# A minibinder against a YopX protein domain-containing protein

The binder covers a patch of strands and loops on a YopX protein domain-containing protein, where a tryptophan, a proline and aliphatic side chains lie among acidic and basic residues.

Target sequence: MNTTWRVWDGWQMYYWHDEDLSLELKGDNWTLWRDGCRVIVAESGDPNTVLMWGTGVQDEEGKTIYPADEVEYSERNLDQAFGGDGPAWIRKKKVIYLDSLDRHNVPNGIVRKLKVLGNTYEKGSAAE

Starting binder, 76 residues: SPPTYESVIAQAEQLLARTRRPRVRQRLEVLIRRVRYAQAPASGSSSSSPRDSRQVRASIRYHQRQLERLREAARQ

Folding the sequences together gives this model.
């Protein structure tokens, strides 16, 4: 069973569902090929190159959430739920990452309207 | 005229010489290394076929397109 992935090559993002791509894994190394022309698009060790595995969680639009994504979501305001003043829902943003045990920090409490806004690689590339 | 591995490298080196953006420069260096690797003859092979020629042309076109994207980025 293939897992969803994306690769940042320092310039462009490539997704598992993009046309004519193959990800080859050999031990700790990987190579992203473009089929048909036998071109290496990116590989482990290239500068500013990152392979990211999907978290397995999708946002409200069905987009898979990856490490380095910035997500926006509404979280239940527990103070208001127990009698406090303020809105019932608080809108928050978070950058998704994996910890040292490969666990992701996607919001999983009482949340709704989870939406991927973008990712730090593409946003950082635009600034440079 | 259609691009060649040599023309892609030459264009990439010209752009590398005049661009100051660090990430564009890094990507150009990767591009040049990839093209030089692709043009090196394979050891132990004596076979040549129309499929090989199509793959070479597709490889050259792919690298030319990446170079054009980097040229545009260097202008911004």
């Amino acid at each position: 069973m293939n897992t969803t992935w994306r690769v940042w090559d320092g310039w462009q993002m490539y997704y598992w569902h993009d046309e004519d791509l193959s990800l080859e894994l050999k031990g700790d190394n990987w190579t992203l090929w473009r089929d048909g022309c036998r071109v290496i698009v990116a590989e482990s060790g290239d500068p500013n190159t990152v392979l990211m595995w999907g978290t397995g969680v999708q946002d409200e639009e069905g987009k898979t959430i990856y490490p380095a994504d910035e997500v926006e979501y509404s979280e239940r305001n527990l103070d208001q739920a127990f009698g406090g003043d303020g809105p019932a829902w608080i809108r928050k943003k978070k950058v998704i990452y994996l910890d040292s045990l490969d666990r992701h920090n996607v919001p999983n409490g009482i949340v709704r309207k989870l939406k991927v806004l973008g990712n730090t690689y593409e946003k950082g590339s635009a600034a440079e | 005229s259609p691009p060649t591995y040599e023309s892609v490298i030459a264009q990439a080196e010209q752009l590398l010489a005049r661009t100051r953006r660090p990430r564009v420069r890094q990507r150009l260096e990767v591009l040049i290394r990839r093209v030089r690797y692709a043009q090196a003859p394979a050891s132990g092979s004596s076979s040549s076929s129309p499929r090989d020629s199509r793959q070479v042309r597709a490889s050259i076109r792919y690298h030319q397109r990446q170079l054009e994207r980097l040229r545009e980025a260097a202008r911004q």

Initially, binder helix 2 meets target D9, W11, I40, E43, D46, P47, N48 and E128, while helix 3 meets target W11, Q12, R34, C37 and V39. All structures are modeled, and every verdict on binding is a prediction drawn from them, not a measurement. Each step alters the best design so far, the incumbent, and swaps always name binder residues.

## Step 1: R21T

Would R21T make the modeled complex more or less stable?

Prediction: About equally stable, so the incumbent stays. Threonine drops this loop arginine's hydrogen bond to the target E128 backbone, which appears dispensable.

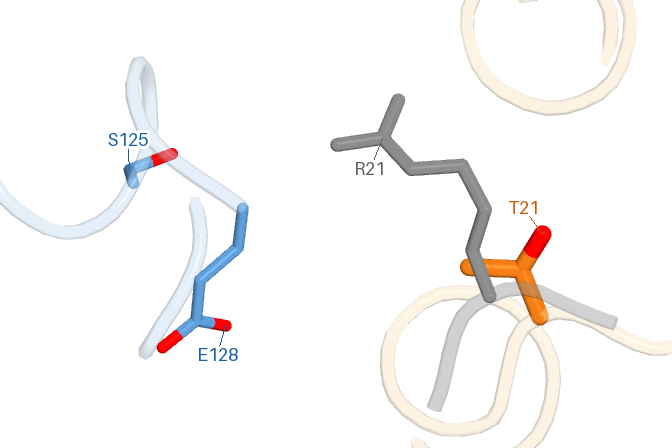
R21T near target S125 and E128, with the old side chain gray, the new orange and target residues blue. Dashes in these pictures mark polar contacts in a single prediction; only those that persist from model to model count as bonds in the text.

## Step 2: Y62W

Would Y62W be expected to raise or lower binding?

Prediction: Raise it, and the swap is kept. On helix 3, tryptophan retains tyrosine's packing against target R34 and V39 and adds V41, plausibly because its larger ring covers more nonpolar surface.

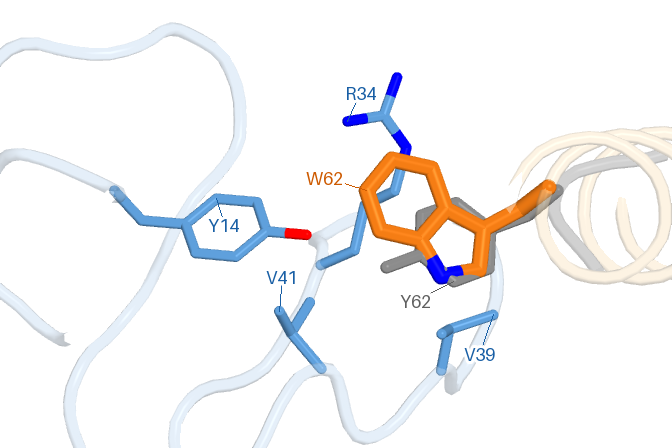
Y62W beside target R34, V39 and V41.

## Step 3: V24A, R34Q, Y37K

How does the V24A, R34Q, Y37K variant compare with the incumbent in predicted affinity?

Prediction: It falls far short. It cannot be placed reliably on the target. Previously, on helix 2, V24 met target W11, R34 formed salt bridges with target E43 and D46, and Y37 grazed target W33 and I40. Losing the bridges may matter, but no swap is isolated.

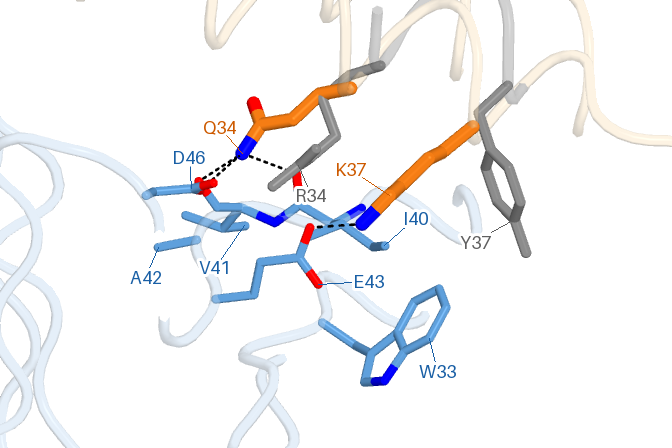
R34Q and Y37K near target W33, I40, E43 and D46.

## Step 4: V24E, R33L, L70I

Is the V24E, R33L, L70I variant modeled as a tighter or looser binder?

Prediction: Much looser. No dependable binding arrangement emerges. Binder V24 and L70 previously lay against target W11, and binder R33 paired with target D46. Charge beside the ring, altered shape or the lost pairing could each contribute.

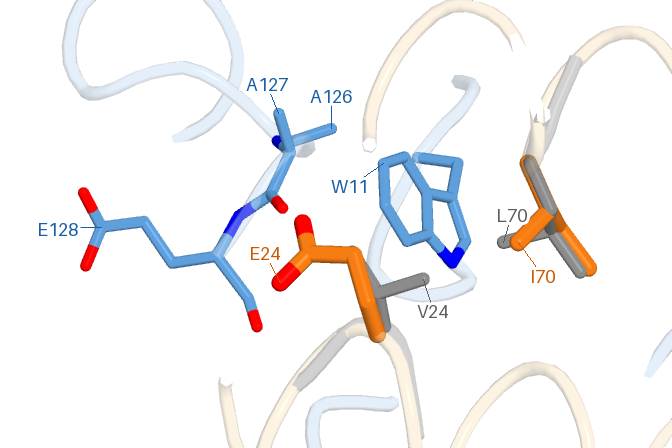
V24E and L70I laid onto the earlier pose, near target W11 and E128.

## Step 5: A38S

For predicted binding, is A38S an upgrade or a downgrade?

Prediction: An upgrade, and it carries forward. The helix 2 alanine has no lasting target contact, while serine just brushes target R38 and V39, too lightly to explain the gain.

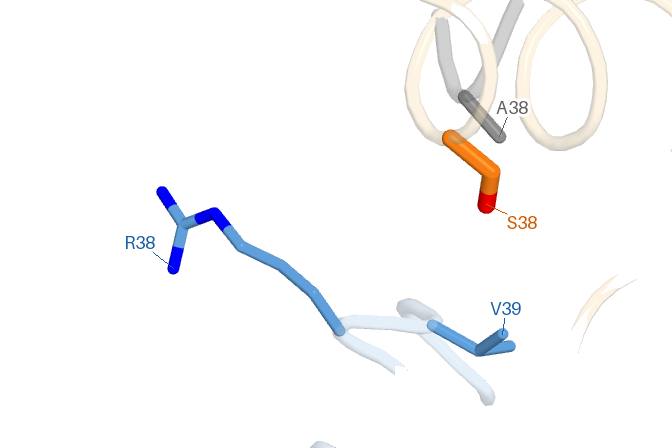
A38S beside target R38 and V39.

## Step 6: Q55E

Would Q55E make the modeled complex more or less stable?

Prediction: About equally stable, so glutamine stays. Either side chain on helix 3 rests against target G36, and the new charge finds no partner.

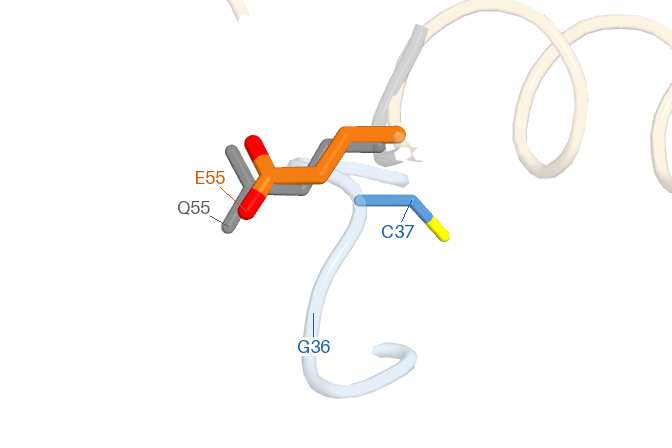
Q55E beside target G36 and C37.

## Step 7: R23K, P41Q, S46G

Would R23K, P41Q and S46G be expected to raise or lower binding?

Prediction: Raise it, and all three are kept. On helix 2, lysine preserves the salt bridge to target E128 and shifts its packing there from target N48. Binder positions 41 and 46 remain off the interface. Removing a helical proline might help, but credit belongs to the group.

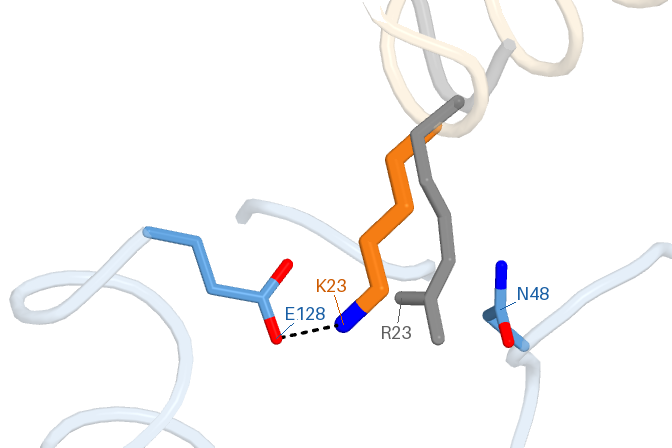
R23K beside target N48 and E128.

## Step 8: W62L

How does W62L compare with the incumbent in predicted affinity?

Prediction: It falls far short. Tryptophan spans target R34, C37, V39 and V41, whereas the variant has no reliable placement. Leucine is probably too small to cover this patch and has no charge to compensate.

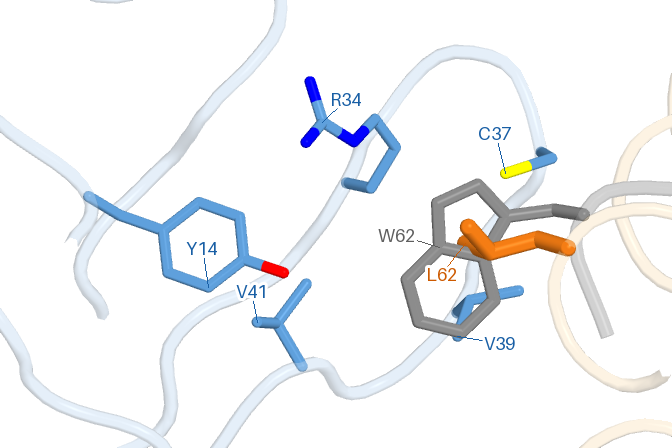
W62L near target R34, C37, V39 and V41.

## Step 9: V24I

Is the V24I variant modeled as a tighter or looser binder?

Prediction: Much looser. Neither residue consistently touches the target here, but the binder shifts: its Q26 leaves target P47, and its R27 loses its bonds to target D9. Extra bulk may disturb how helix 2 sits.

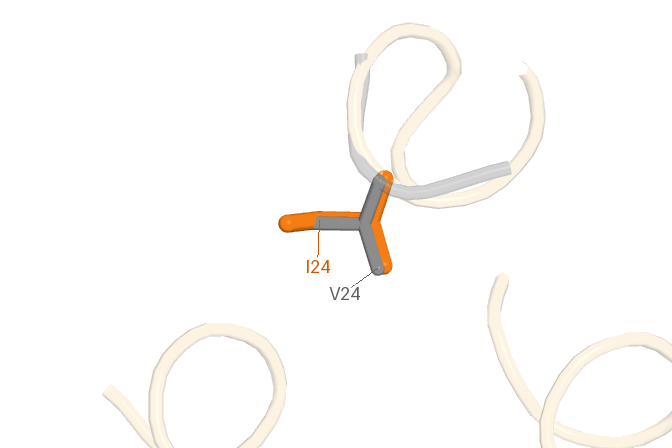
V24I with the old binder laid onto the new pose and no target residue close enough to draw.

## Step 10: V56T

For predicted binding, is V56T an upgrade or a downgrade?

Prediction: A downgrade. Neither side chain at this helix 3 position engages the target, so contacts do not explain the loss.

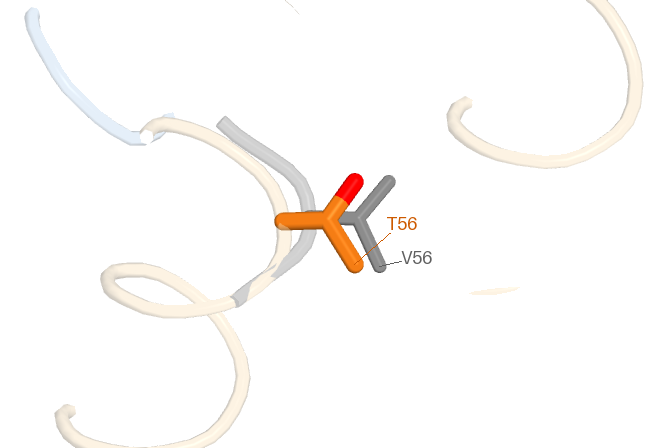
V56T, with no target residue close enough to draw.

## Step 11: Q55R

Would Q55R make the modeled complex more or less stable?

Prediction: About equally stable, and the incumbent stays. Arginine keeps glutamine's contact with target R38 and adds C37, perhaps offset by repulsion from R38 and by binder W62 leaving C37.

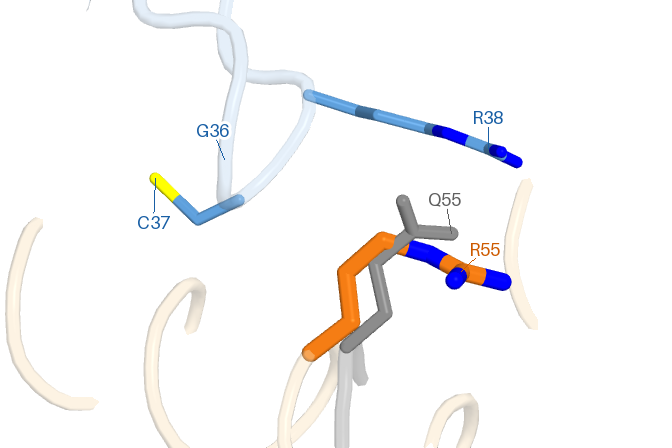
Q55R beside target G36, C37 and R38.

## Step 12: Q41E, Q55I, W62E

Would Q41E, Q55I and W62E be expected to raise or lower binding?

Prediction: Raise it, giving a new incumbent. Binder position 41, previously unengaged, now forms a salt bridge with target R38. Binder E62 gives up target V41 but bridges to target R34, while I55 only skims the target loop around R38. Charge pairing plausibly helps, though the swaps arrive together.

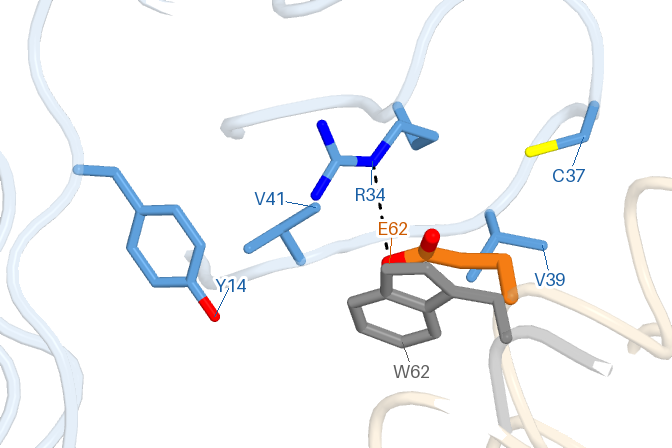
W62E near target R34, C37, V39 and V41.

## Step 13: Q66S, L70K, A73P

How does the Q66S, L70K, A73P variant compare with the incumbent in predicted affinity?

Prediction: It falls far short. Its position on the target is uncertain. Previously, binder Q66 hydrogen-bonded to the target I40 backbone, and L70 and A73 met target W11. A shorter reach, a new charge or proline distorting helix 3 could each hurt.

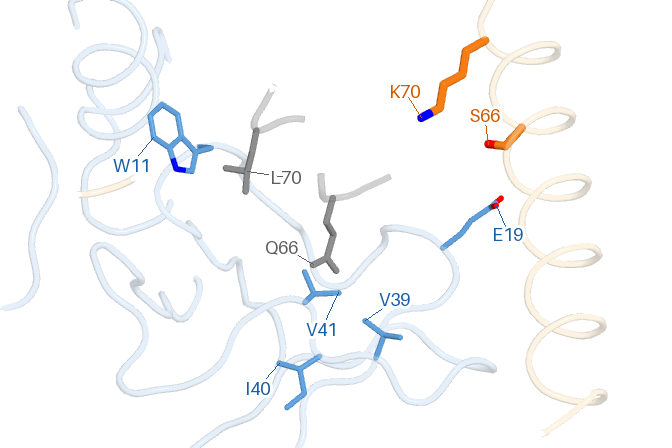
Q66S and L70K laid onto the earlier pose, near target W11 and I40.

## Step 14: E13Q, R27Q, E62Y

Is the E13Q, R27Q, E62Y variant modeled as a tighter or looser binder?

Prediction: Looser. Binder Y62 keeps glutamate's packing but loses the bridge to target R34. Binder position 27 trades contact with target W11 for a hydrogen bond to the target D9 backbone, and position 13 on helix 1 stays unengaged. Their effects cannot be separated.

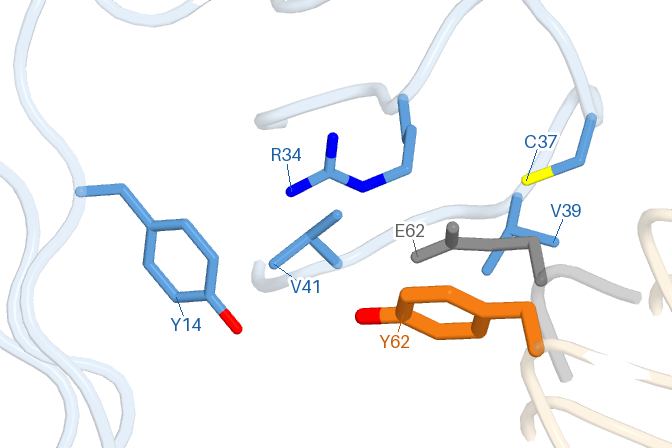
E62Y beside target R34, C37 and V39.

## Step 15: E62W

For predicted binding, is E62W an upgrade or a downgrade?

Prediction: A downgrade. Tryptophan regains target V41 but forfeits the salt bridge to target R34, suggesting that charge pairing outweighs broader coverage in this incumbent.

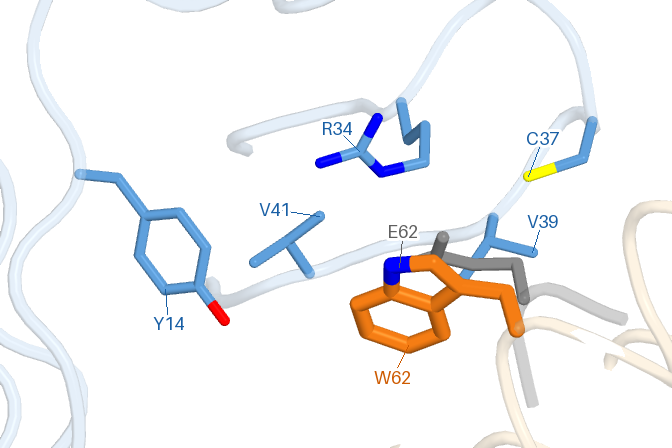
E62W beside target R34, V39 and V41.

## Step 16: R21K, R34E, E41Q

Would R21K, R34E and E41Q make the modeled complex more or less stable?

Prediction: Far less stable. Salt bridges vanish from binder 21 to target E128, binder 34 to target E43 and D46, and binder 41 to target R38. Glutamate facing acids is probably unfavorable, though its share is unknown.

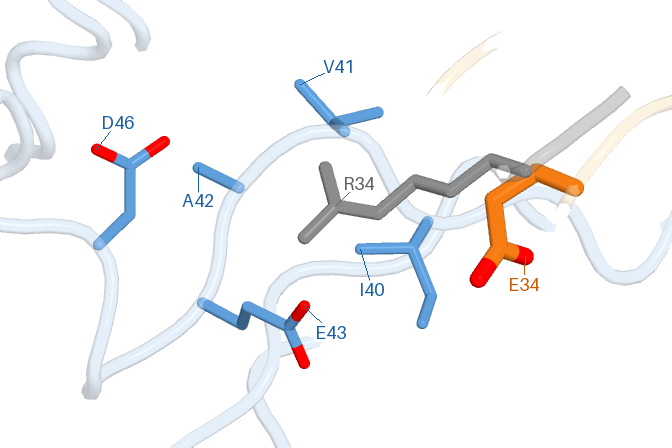
R34E near target I40, E43 and D46.

## Step 17: Q26V, E41A, R69Q

Would Q26V, E41A and R69Q be expected to raise or lower binding?

Prediction: Lower it. Valine keeps the contact with target P47, but alanine cannot pair with target R38. On helix 3, glutamine lacks arginine's hydrogen bonds to target Q12 and Y14. Either loss could matter.

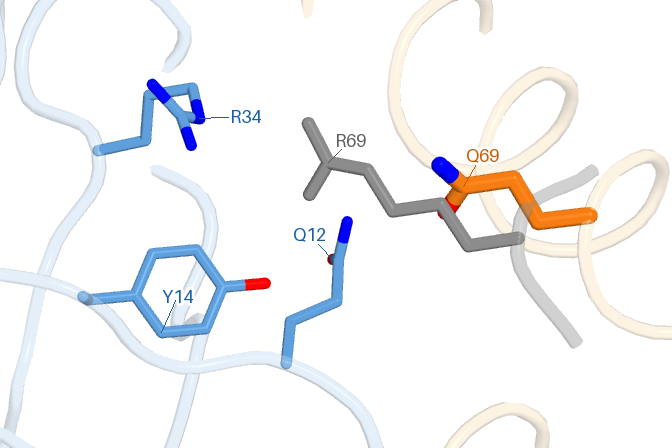
R69Q near target Q12, Y14 and R34.

## Step 18: E41Q

How does E41Q compare with the incumbent in predicted affinity?

Prediction: It falls short. Glutamine is similar in size but loses the salt bridge to target R38, suggesting that the charge itself is useful.

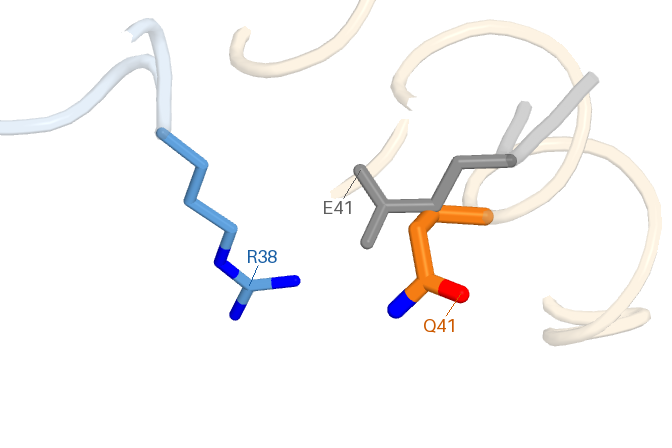
E41Q near target R38.

## Step 19: V24I, E62F, A73Y

Is the V24I, E62F, A73Y variant modeled as a tighter or looser binder?

Prediction: Much looser. Binder positions 24 and 73 lose target W11, with tyrosine instead hydrogen-bonding to the target S125 backbone. Phenylalanine keeps glutamate's packing without the bridge to target R34. Crowding and lost charge pairing may both contribute.

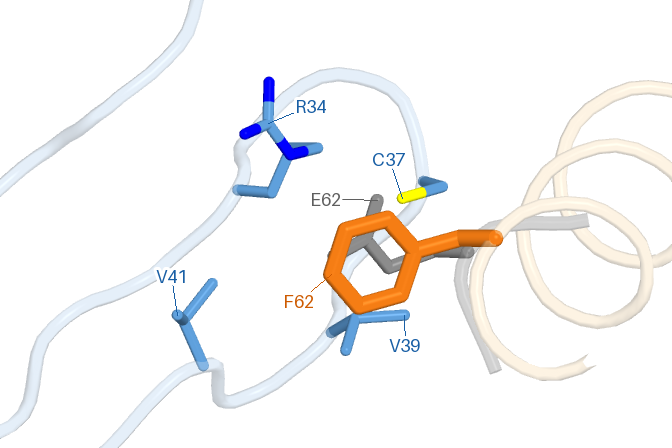
E62F beside target R34, C37 and V39.

## The overall best design

The step 12 design is predicted to bind far better than the start. It carries R23K, A38S, P41E, S46G, Q55I and Y62E.

Final sequence: SPPTYESVIAQAEQLLARTRRPKVRQRLEVLIRRVRYSQAEASGSGSSSPRDSRIVRASIREHQRQLERLREAARQ

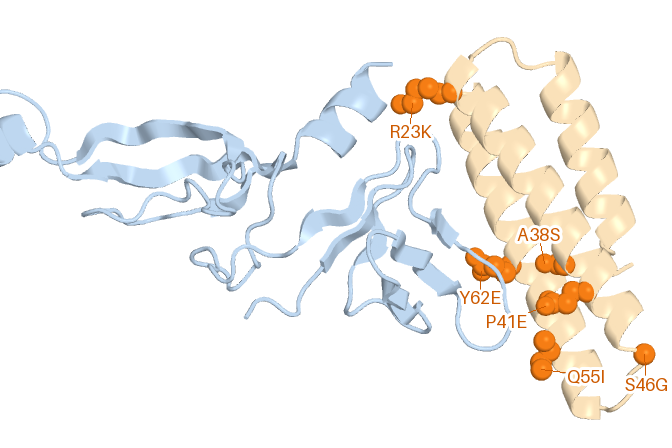
The final complex, with the target pale blue, the binder pale orange and side chains that differ from the start as orange spheres.

## What this target wants from a binder

The predictions favor complementary charges. Single swaps support glutamates at binder positions 41 and 62, facing target R38 and R34. Among uncharged residues at 62, tryptophan does better than tyrosine and far better than leucine. Binder R34 opposite target E43 and D46, and binder K23 opposite target E128, fit the pattern, though their evidence comes from grouped swaps.

The favored models also surround target W11 with binder V24, L70 and A73, joined by K23 and R27. Binder Q26 and V30 cover target P47, while binder Q66 and R69 supply hydrogen bonds. Serine is favored over alanine at binder 38 for unclear reasons, and binder positions 21 and 55 tolerate change.

The predictions argue against isoleucine at binder 24, threonine at 56, leucine at 62 and neutralizing the paired glutamates. Less directly, they discourage removing the positive charge at binder 34, or putting charge, bulk or proline into the nonpolar positions around target W11.